The starting design is a 78-residue minibinder modelled against a beta-ketoacyl synthase-like N-terminal domain-containing protein from Pseudomonas.

Target sequence: MLNNSTSPGFGHFQSDNTNKAPTLNFKIQDNRCDPLVSVALKALEGALSNTGESERSLQTAIFSVTDTGCQHHAKRVIDALATMRPRQAFFARGSAIMLSTYSSMAIGSHGPCLSMSGRGTAIALVLNLAKHFLTKGDCHRIILLCADQIDGALKASAVYFSSANTGEIDNLIEYSLDTDNVGLYAESIIQSFFSRENLV

Starting binder sequence: RRRRLERFQDEFAKEARNAGEDVFKIELGQGSKSITIDLSDSDDDSDSDSDSDADLSPEELFENLTDALIDVIDEFLD

Predicted complex (target, then binder):
């Protein structure tokens, strides 16, 4: 750890009520987002408070990984199609990209938004992309946001990276691709990585 | 521009199949534009040309997949 200057920011949140959004400190104007998005935003609040980061950055990329998606609004889309009354807002709110776009709005970022599925492989790809953007200088900060509905609970973990954390990015890539971890839900991989050492 | 993006998306899908990863779904957004790449909709049963890199190591296959993703993202943001 001698070559690490700072630890990345980390936050986690879980809600056992898939129909109830947590209370957020972020000022968002639309509280009709998917409950999974709200849980992810709460995890993001934790990640930002743990880094001591108080300044929002317009050059922040937000990359999310989810394998279950925004199931509450996905169900509403299905129900709307069954009644022949499709609503474009329901399609948008059911899209996994909403994890990243709502987070971007919450922090005032203008950086790129991405959402991917693919468990540990997706985490590794996203983190390689994060290294690419940090190296190019197009973004000063990267947020990795992993959110899933697991065993009836909404769970999310958020990680905040800067160029000072490239060693931690490499460690997390290796962890995510390990045969014991690569098949887990993305949120489980991230939570276990940051929990295994009791973050000192 | 769009034709280039579609070629990069096709190359990413090819590299994902080469790496044995066929369940990716990617959504990209910037401002009002967005794209979706959903490999589960790929039902190309005649992909016999995909074996040109059959001797690549797992690390090399993942690196090719990463490079293909970067090409898609850089083109989308451009």

The binder's first strand, from Lys25 to Gly29, pairs through its backbone with the target strand running from Cys113 to Ser117. In the preceding binder loop, Glu21 and Phe24 lie against the target's Thr121. The binder's second helix, from Phe62 to Leu77, covers a largely nonpolar target surface that includes Leu114, Met116, Leu125 and Leu129. All structures and effects on binding described here come from computational prediction, and none is measured. Each round alters the best design so far, called the reference, and is compared with it.

Round 1 introduces G29E in the binder's strand, where the glycine forms a backbone hydrogen bond with the target's Cys113. Predicted binding is greatly improved, and the variant becomes the reference. Glu29 keeps that bond, while its neighbour Gln30 gains a hydrogen bond to the backbone of the target's His110 and rests against Pro112. Glycine is flexible and a poor strand former, so replacing it may steady this end of the strand.

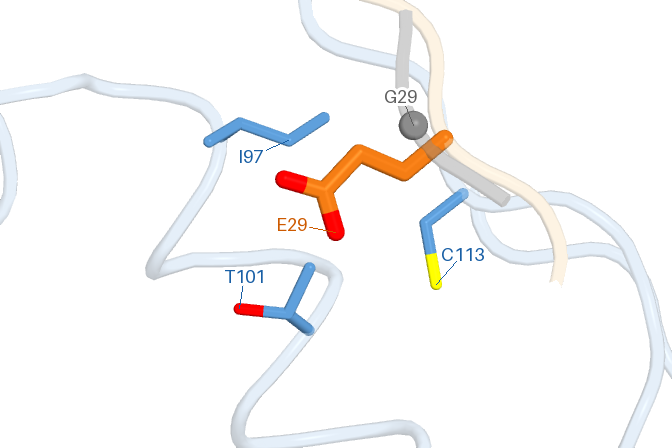
G29E is shown with the target's Ile97, Thr101 and Cys113, with the old side chain in gray, the new one in orange and target residues in blue. The close-ups each come from a single predicted structure, whose polar contacts are dashed; the text counts only contacts that most of the models share.

Round 2 combines E29Y, Q30S and D74S. Glu29 and Gln30 make the contacts just described, and the binder's Asp74 forms a hydrogen bond with the target's His132 and a salt bridge with Lys136. The variant is far inferior by the score, and the model cannot place it with confidence. Serine cannot maintain the salt bridge, but no single substitution can be held responsible.

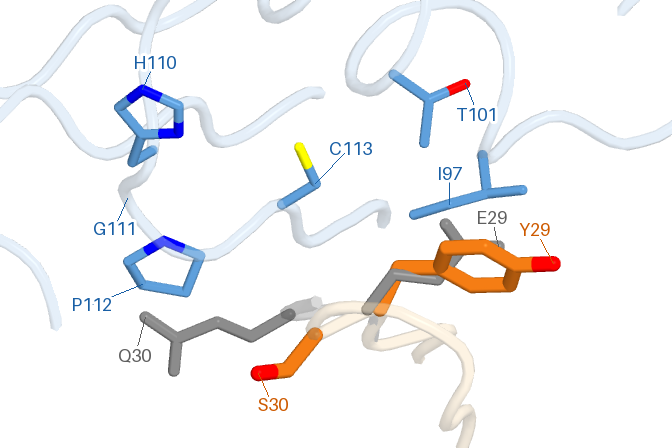
E29Y and Q30S are shown with the target's Ile97 and His110 to Cys113.

In round 3, F62Y alters a binder helix residue that lies against the target's Thr121, Ala124, Leu125 and Leu177. Predicted binding is sharply reduced. Tyr62 forms hydrogen bonds with Asn128 and the backbone of Ala124, but loses Thr121 and Leu177. The hydroxyl probably displaces the ring from its nonpolar seat, at a cost the new bonds do not repay.

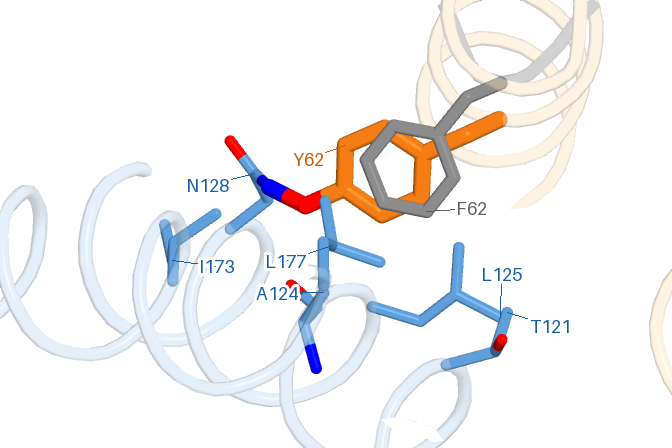
F62Y is shown with the target's Thr121, Ala124, Leu125, Asn128 and Leu177.

Round 4 tests L65N, one helical turn along, where the binder's leucine touches the target's Leu125. The result is much inferior by the score, with no dependable binding arrangement. A polar amide is likely a poor partner for Leu125, and asparagine also favors helices less than leucine does.

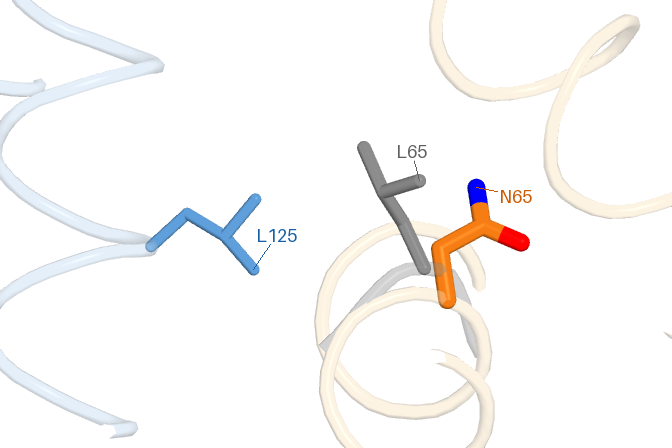
L65N is shown with the target's Leu125.

Round 5 makes the substitution L28I at a binder strand position in contact with the target's Leu114. Predicted binding is strongly reduced. Ile28 still touches Leu114, but Gln30 loses its bond to the target's His110, and the binder's Phe12, Ala19 and Glu21 pick up contacts elsewhere. Branching next to the backbone may shift how the binder sits, although the contacts do not explain so large a loss.

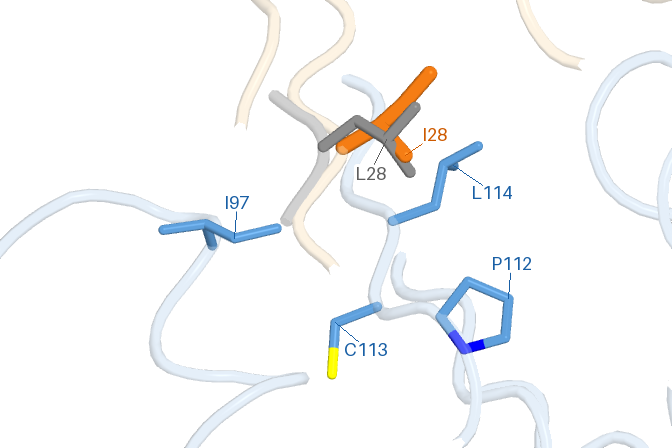
L28I is shown with the target's Ile97, Pro112, Cys113 and Leu114.

E29S, F62W and I70L enter together in round 6. In the reference, Glu29 pairs with the target's Cys113, Phe62 sits between Leu125 and Leu177, and Ile70 leans on His132. By the score this combination is far inferior, and its position on the target is uncertain. Tryptophan may be too large for the Phe62 site, but its effect cannot be separated from the other two.

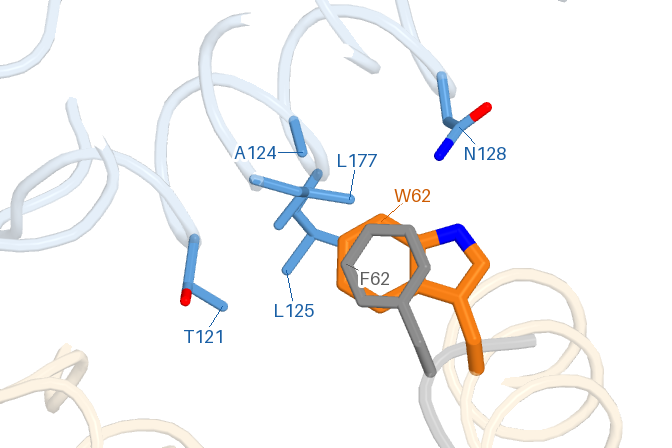
F62W is shown with the target's Thr121, Ala124, Leu125, Asn128 and Leu177.

Round 7 introduces L69F in the middle of the binder's helix, where the leucine contacts the target's Met116 and Leu125. Predicted binding is improved, and this design becomes the reference. Phe69 keeps both contacts and extends to Val126 and Leu129. The binder's Ile70 also reaches Leu129, while Gln30 gives up its bond to the target's His110. The larger ring appears to fill nonpolar space between the target's strand and helix.

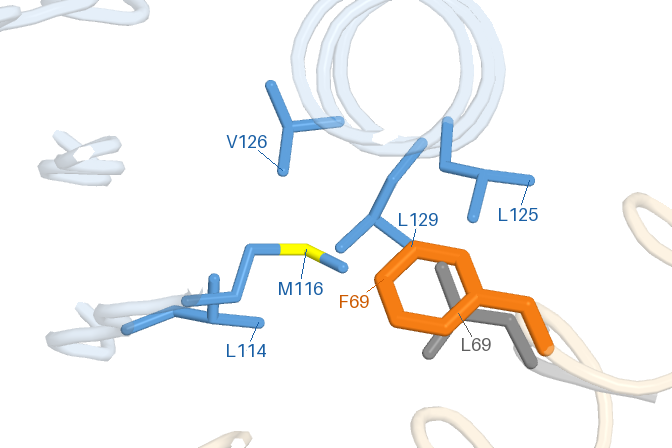
L69F is shown with the target's Leu114, Met116, Leu125, Val126 and Leu129.

Round 8 examines E27V. The binder's Glu27 pairs with the backbone of the target's Ser115, lies against Ile97, and forms hydrogen bonds with Ser95 and the Ile97 backbone. The substitution leaves predicted binding greatly reduced. Val27 preserves the strand pairing and still touches Ile97, but the other two bonds disappear. The binder's Glu21 also leaves the target's Thr121, and Phe24 leaves Met116. Although valine suits strands, this position seems to need a side chain that accepts hydrogen bonds.

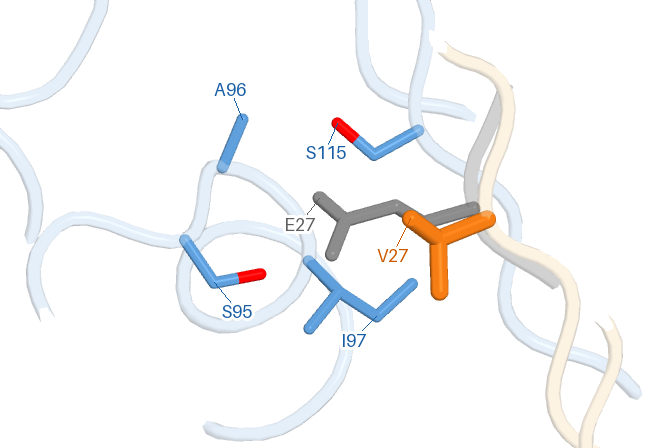
E27V is shown with the target's Ser95, Ala96, Ile97 and Ser115.

In round 9, K25T replaces a binder residue whose backbone is hydrogen-bonded to the target's Ser117. Predicted binding is essentially unchanged, so the reference keeps lysine. Thr25 makes the same bonds, which suggests that the backbone matters more here than the side chain.

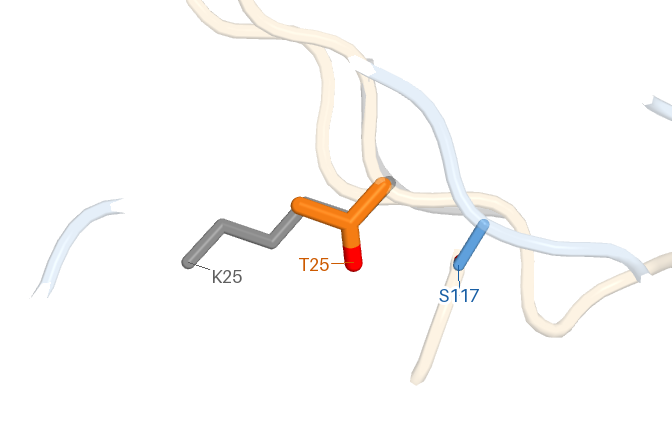
K25T is shown with the target's Ser117.

Round 10 applies F24P to the binder's loop, where the phenylalanine touches the target's Met116, Gly118, Thr121, Ala122 and Leu125. The variant is far inferior by the score. Pro24 only grazes Met116 and Ser117, the binder's Glu21 no longer rests against Thr121, and its Asp22 comes near the like charge of the target's Asp67. Proline's short, rigid ring probably both vacates the site and distorts the entry to the strand.

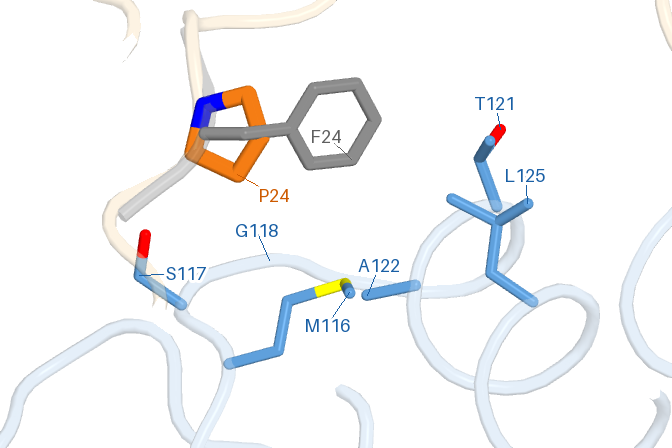
F24P is shown with the target's Met116, Ser117, Gly118, Thr121, Ala122 and Leu125.

Round 11 tests L77I near the end of the binder's helix, which meets the target's Pro112 and Phe133. The two designs are comparable by the score, and leucine is retained. Ile77 touches Pro112 but not Phe133, so the latter contact seems to contribute little.

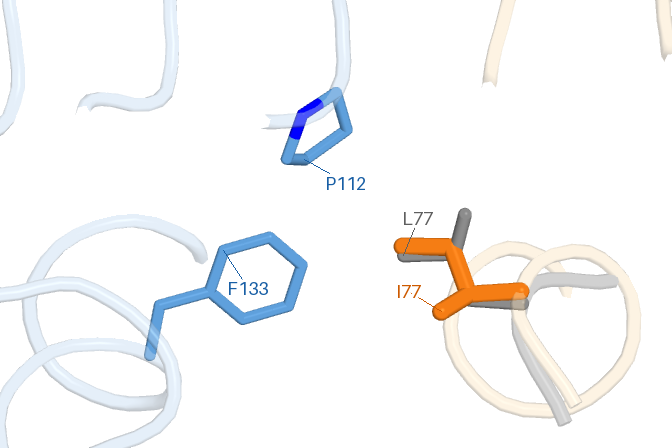
L77I is shown with the target's Pro112 and Phe133.

In round 12, Q30A shortens the binder side chain that lies on the target's Pro112. Predicted binding stays about the same, and the substitution is not carried forward. Ala30 makes only a glancing contact with Pro112, implying that the glutamine adds little in this reference.

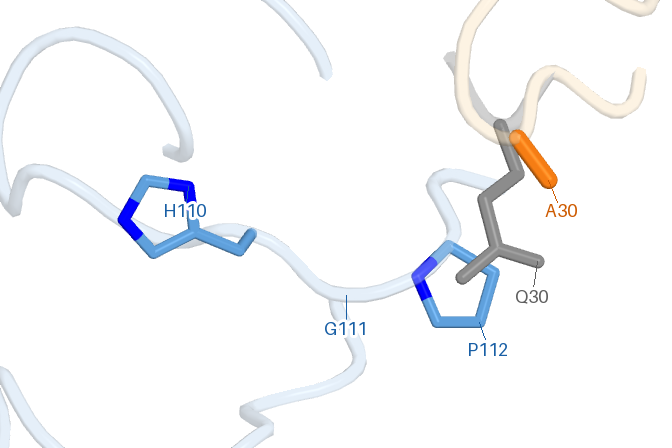
Q30A is shown with the target's His110, Gly111 and Pro112.

Round 13 tries Q30R at the same position, again replacing the glutamine beside the target's Pro112. Predicted binding is greatly reduced. Arg30 maintains that contact, yet at the far end of the strand the binder's Glu21 loses its hold on the target's Thr121. The added positive charge may disturb the binder's placement, but the local contacts offer no clear explanation.

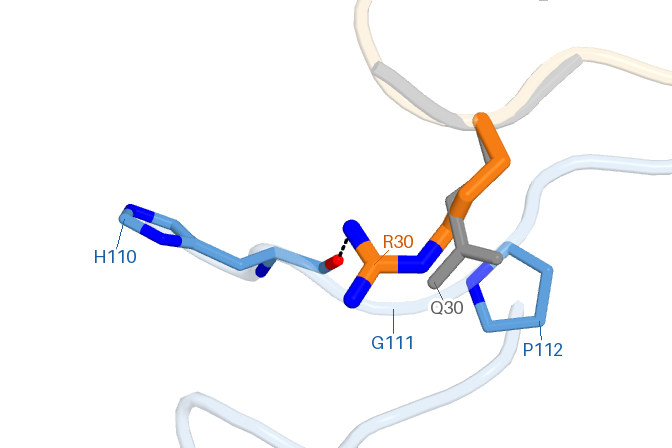
Q30R is shown with the target's His110, Gly111 and Pro112.

Round 14 introduces E21W in the binder's loop, where the glutamate lies against the target's Thr121 and forms a hydrogen bond with it. This design is much inferior by the score. Trp21 touches Thr121 and Leu125 without making the bond. The binder's Val23 moves onto the target's Met116, Thr121 and Ala122, while Phe24 loses Met116, Thr121 and Leu125. The bulky ring apparently trades a polar anchor for a less favorable loop arrangement.

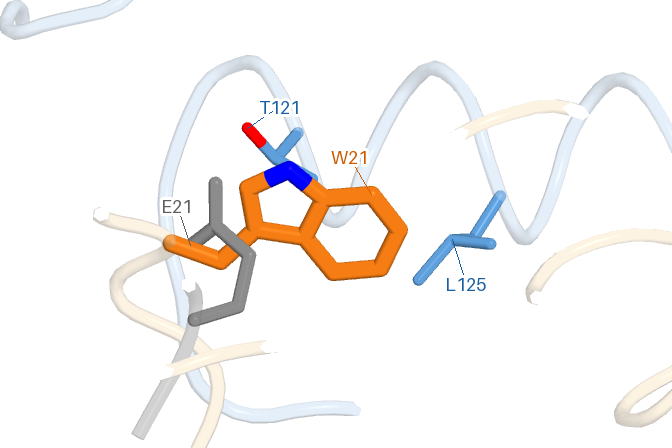
E21W is shown with the target's Thr121 and Leu125.

Round 15 makes the substitution F62V, replacing the binder ring that contacts the target's Thr121, Ala124, Leu125 and Leu177. Predicted binding is reduced. Val62 keeps all of these but Leu125. Nearby, the binder's Pro58 and Glu59 reach the target's Val182 and Leu177, and Thr66 forms a hydrogen bond with Asn128. Valine costs less here than tyrosine does, consistent with a site that prefers a wholly nonpolar side chain and is better filled by phenylalanine.

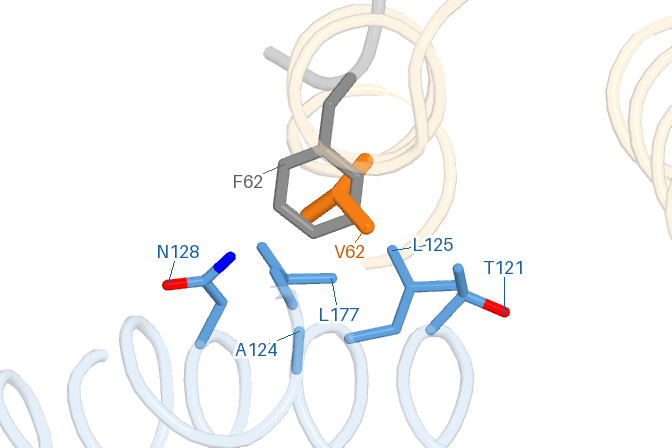
F62V is shown with the target's Thr121, Ala124, Leu125, Asn128 and Leu177.

In round 16, E21D changes the binder glutamate that is bonded to the target's Thr121. By the score the variant is far inferior. Asp21 has no persistent contact with the target, although the binder's Phe24 gains one with Ser117. Aspartate has the same charge but is one methylene shorter, so reach appears to matter. Both replacements at this position lose the Thr121 hydrogen bond.

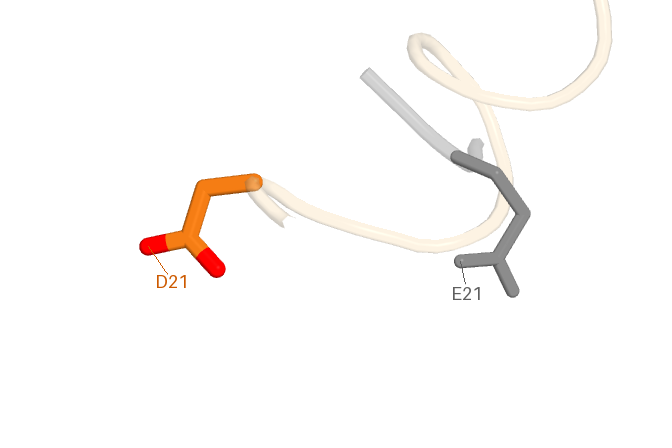
E21D is shown with the old binder laid onto the new pose, and no target residue is close enough to be drawn.

Round 17 combines F24L, L28A and Q30Y. The binder's Phe24 spans the target's Met116, Gly118, Thr121, Ala122 and Leu125, while Leu28 touches Leu114 and Gln30 touches Pro112. Predicted binding is improved, and all three substitutions pass into the reference. Leu24 contacts only Met116, Ala28 still meets Leu114, and Tyr30 covers both Gly111 and Pro112. The binder's Ile73 also gains a contact with Leu114. The smaller side chains may let the binder settle more closely, and the tyrosine may add useful surface, but none of the three is tested alone.

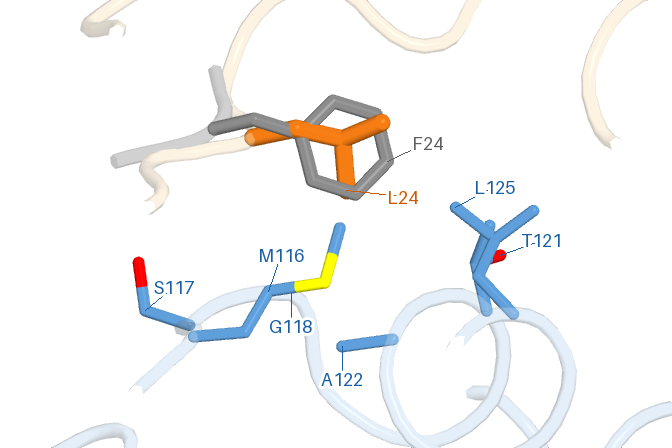
F24L is shown with the target's Met116, Ser117, Gly118, Thr121, Ala122 and Leu125.

Round 18 brings together I26V, D55G and T66V. The binder's Ile26 lies on the target's Leu114 and Met116, Thr66 rests against Asn128, and Asp55 is in a loop with no lasting target contact. Predicted binding is greatly reduced, and the model finds no reliable placement. Less bulk on the strand, a more flexible loop or a lost hydroxyl beside Asn128 could each contribute.

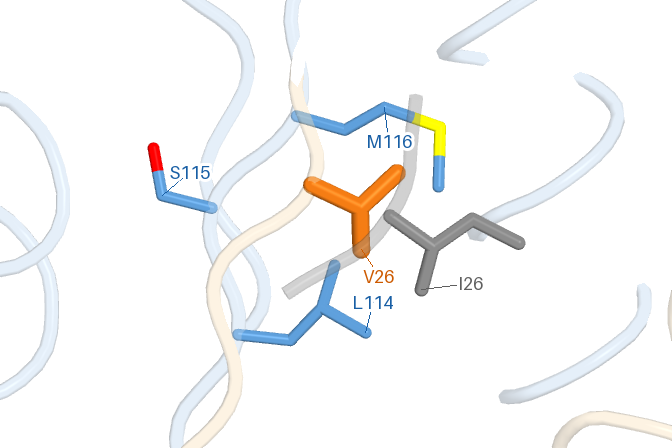
I26V is shown with the target's Leu114, Ser115 and Met116.

The best design overall is that of round 17, which carries F24L, L28A, G29E, Q30Y and L69F. It is far superior to the starting design by the score, and its interface is predicted with confidence.

Final binder sequence: RRRRLERFQDEFAKEARNAGEDVLKIEAEYGSKSITIDLSDSDDDSDSDSDSDADLSPEELFENLTDAFIDVIDEFLD

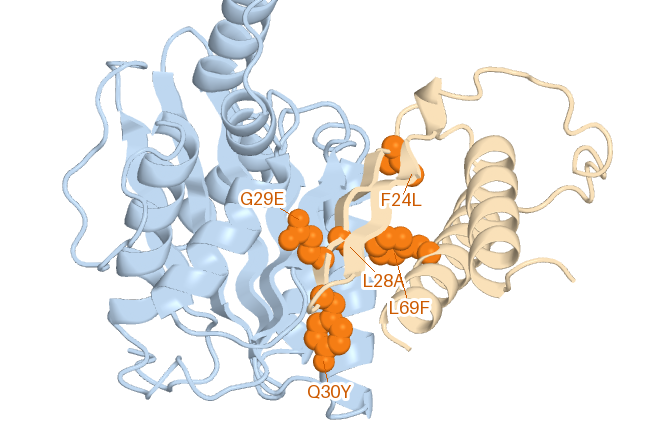
The whole final complex is shown with the target in pale blue, the binder in pale orange and the side chains that differ from the start as orange spheres.

The predictions favor a binder that pairs a strand with the target's Cys113 to Ser117 and covers the adjoining nonpolar surface with a helix. On the binder's strand, glutamate is preferred to glycine at position 29, and position 25 accepts lysine or threonine. Ile26 lies over the target's Leu114 and Met116. Glutamates at binder positions 21 and 27 supply hydrogen bonds to the target's Thr121 and Ile97 backbone, respectively. Leu24, Ala28 and Tyr30 are favored as a set.

On the binder's helix, the predictions favor phenylalanine at position 62, beside the target's Leu125 and Leu177, and at position 69, between Met116 and Leu129. They also favor nonpolar leucine at position 65, while position 77 accepts leucine or isoleucine. The binder's Asp74 stays paired with the target's His132 and Lys136, although it is never changed alone. The predictions argue against polar groups at binder positions 62 and 65, a small side chain at 62, a shorter or bulkier one at 21, proline at 24, valine at 27, isoleucine at 28 and arginine at 30.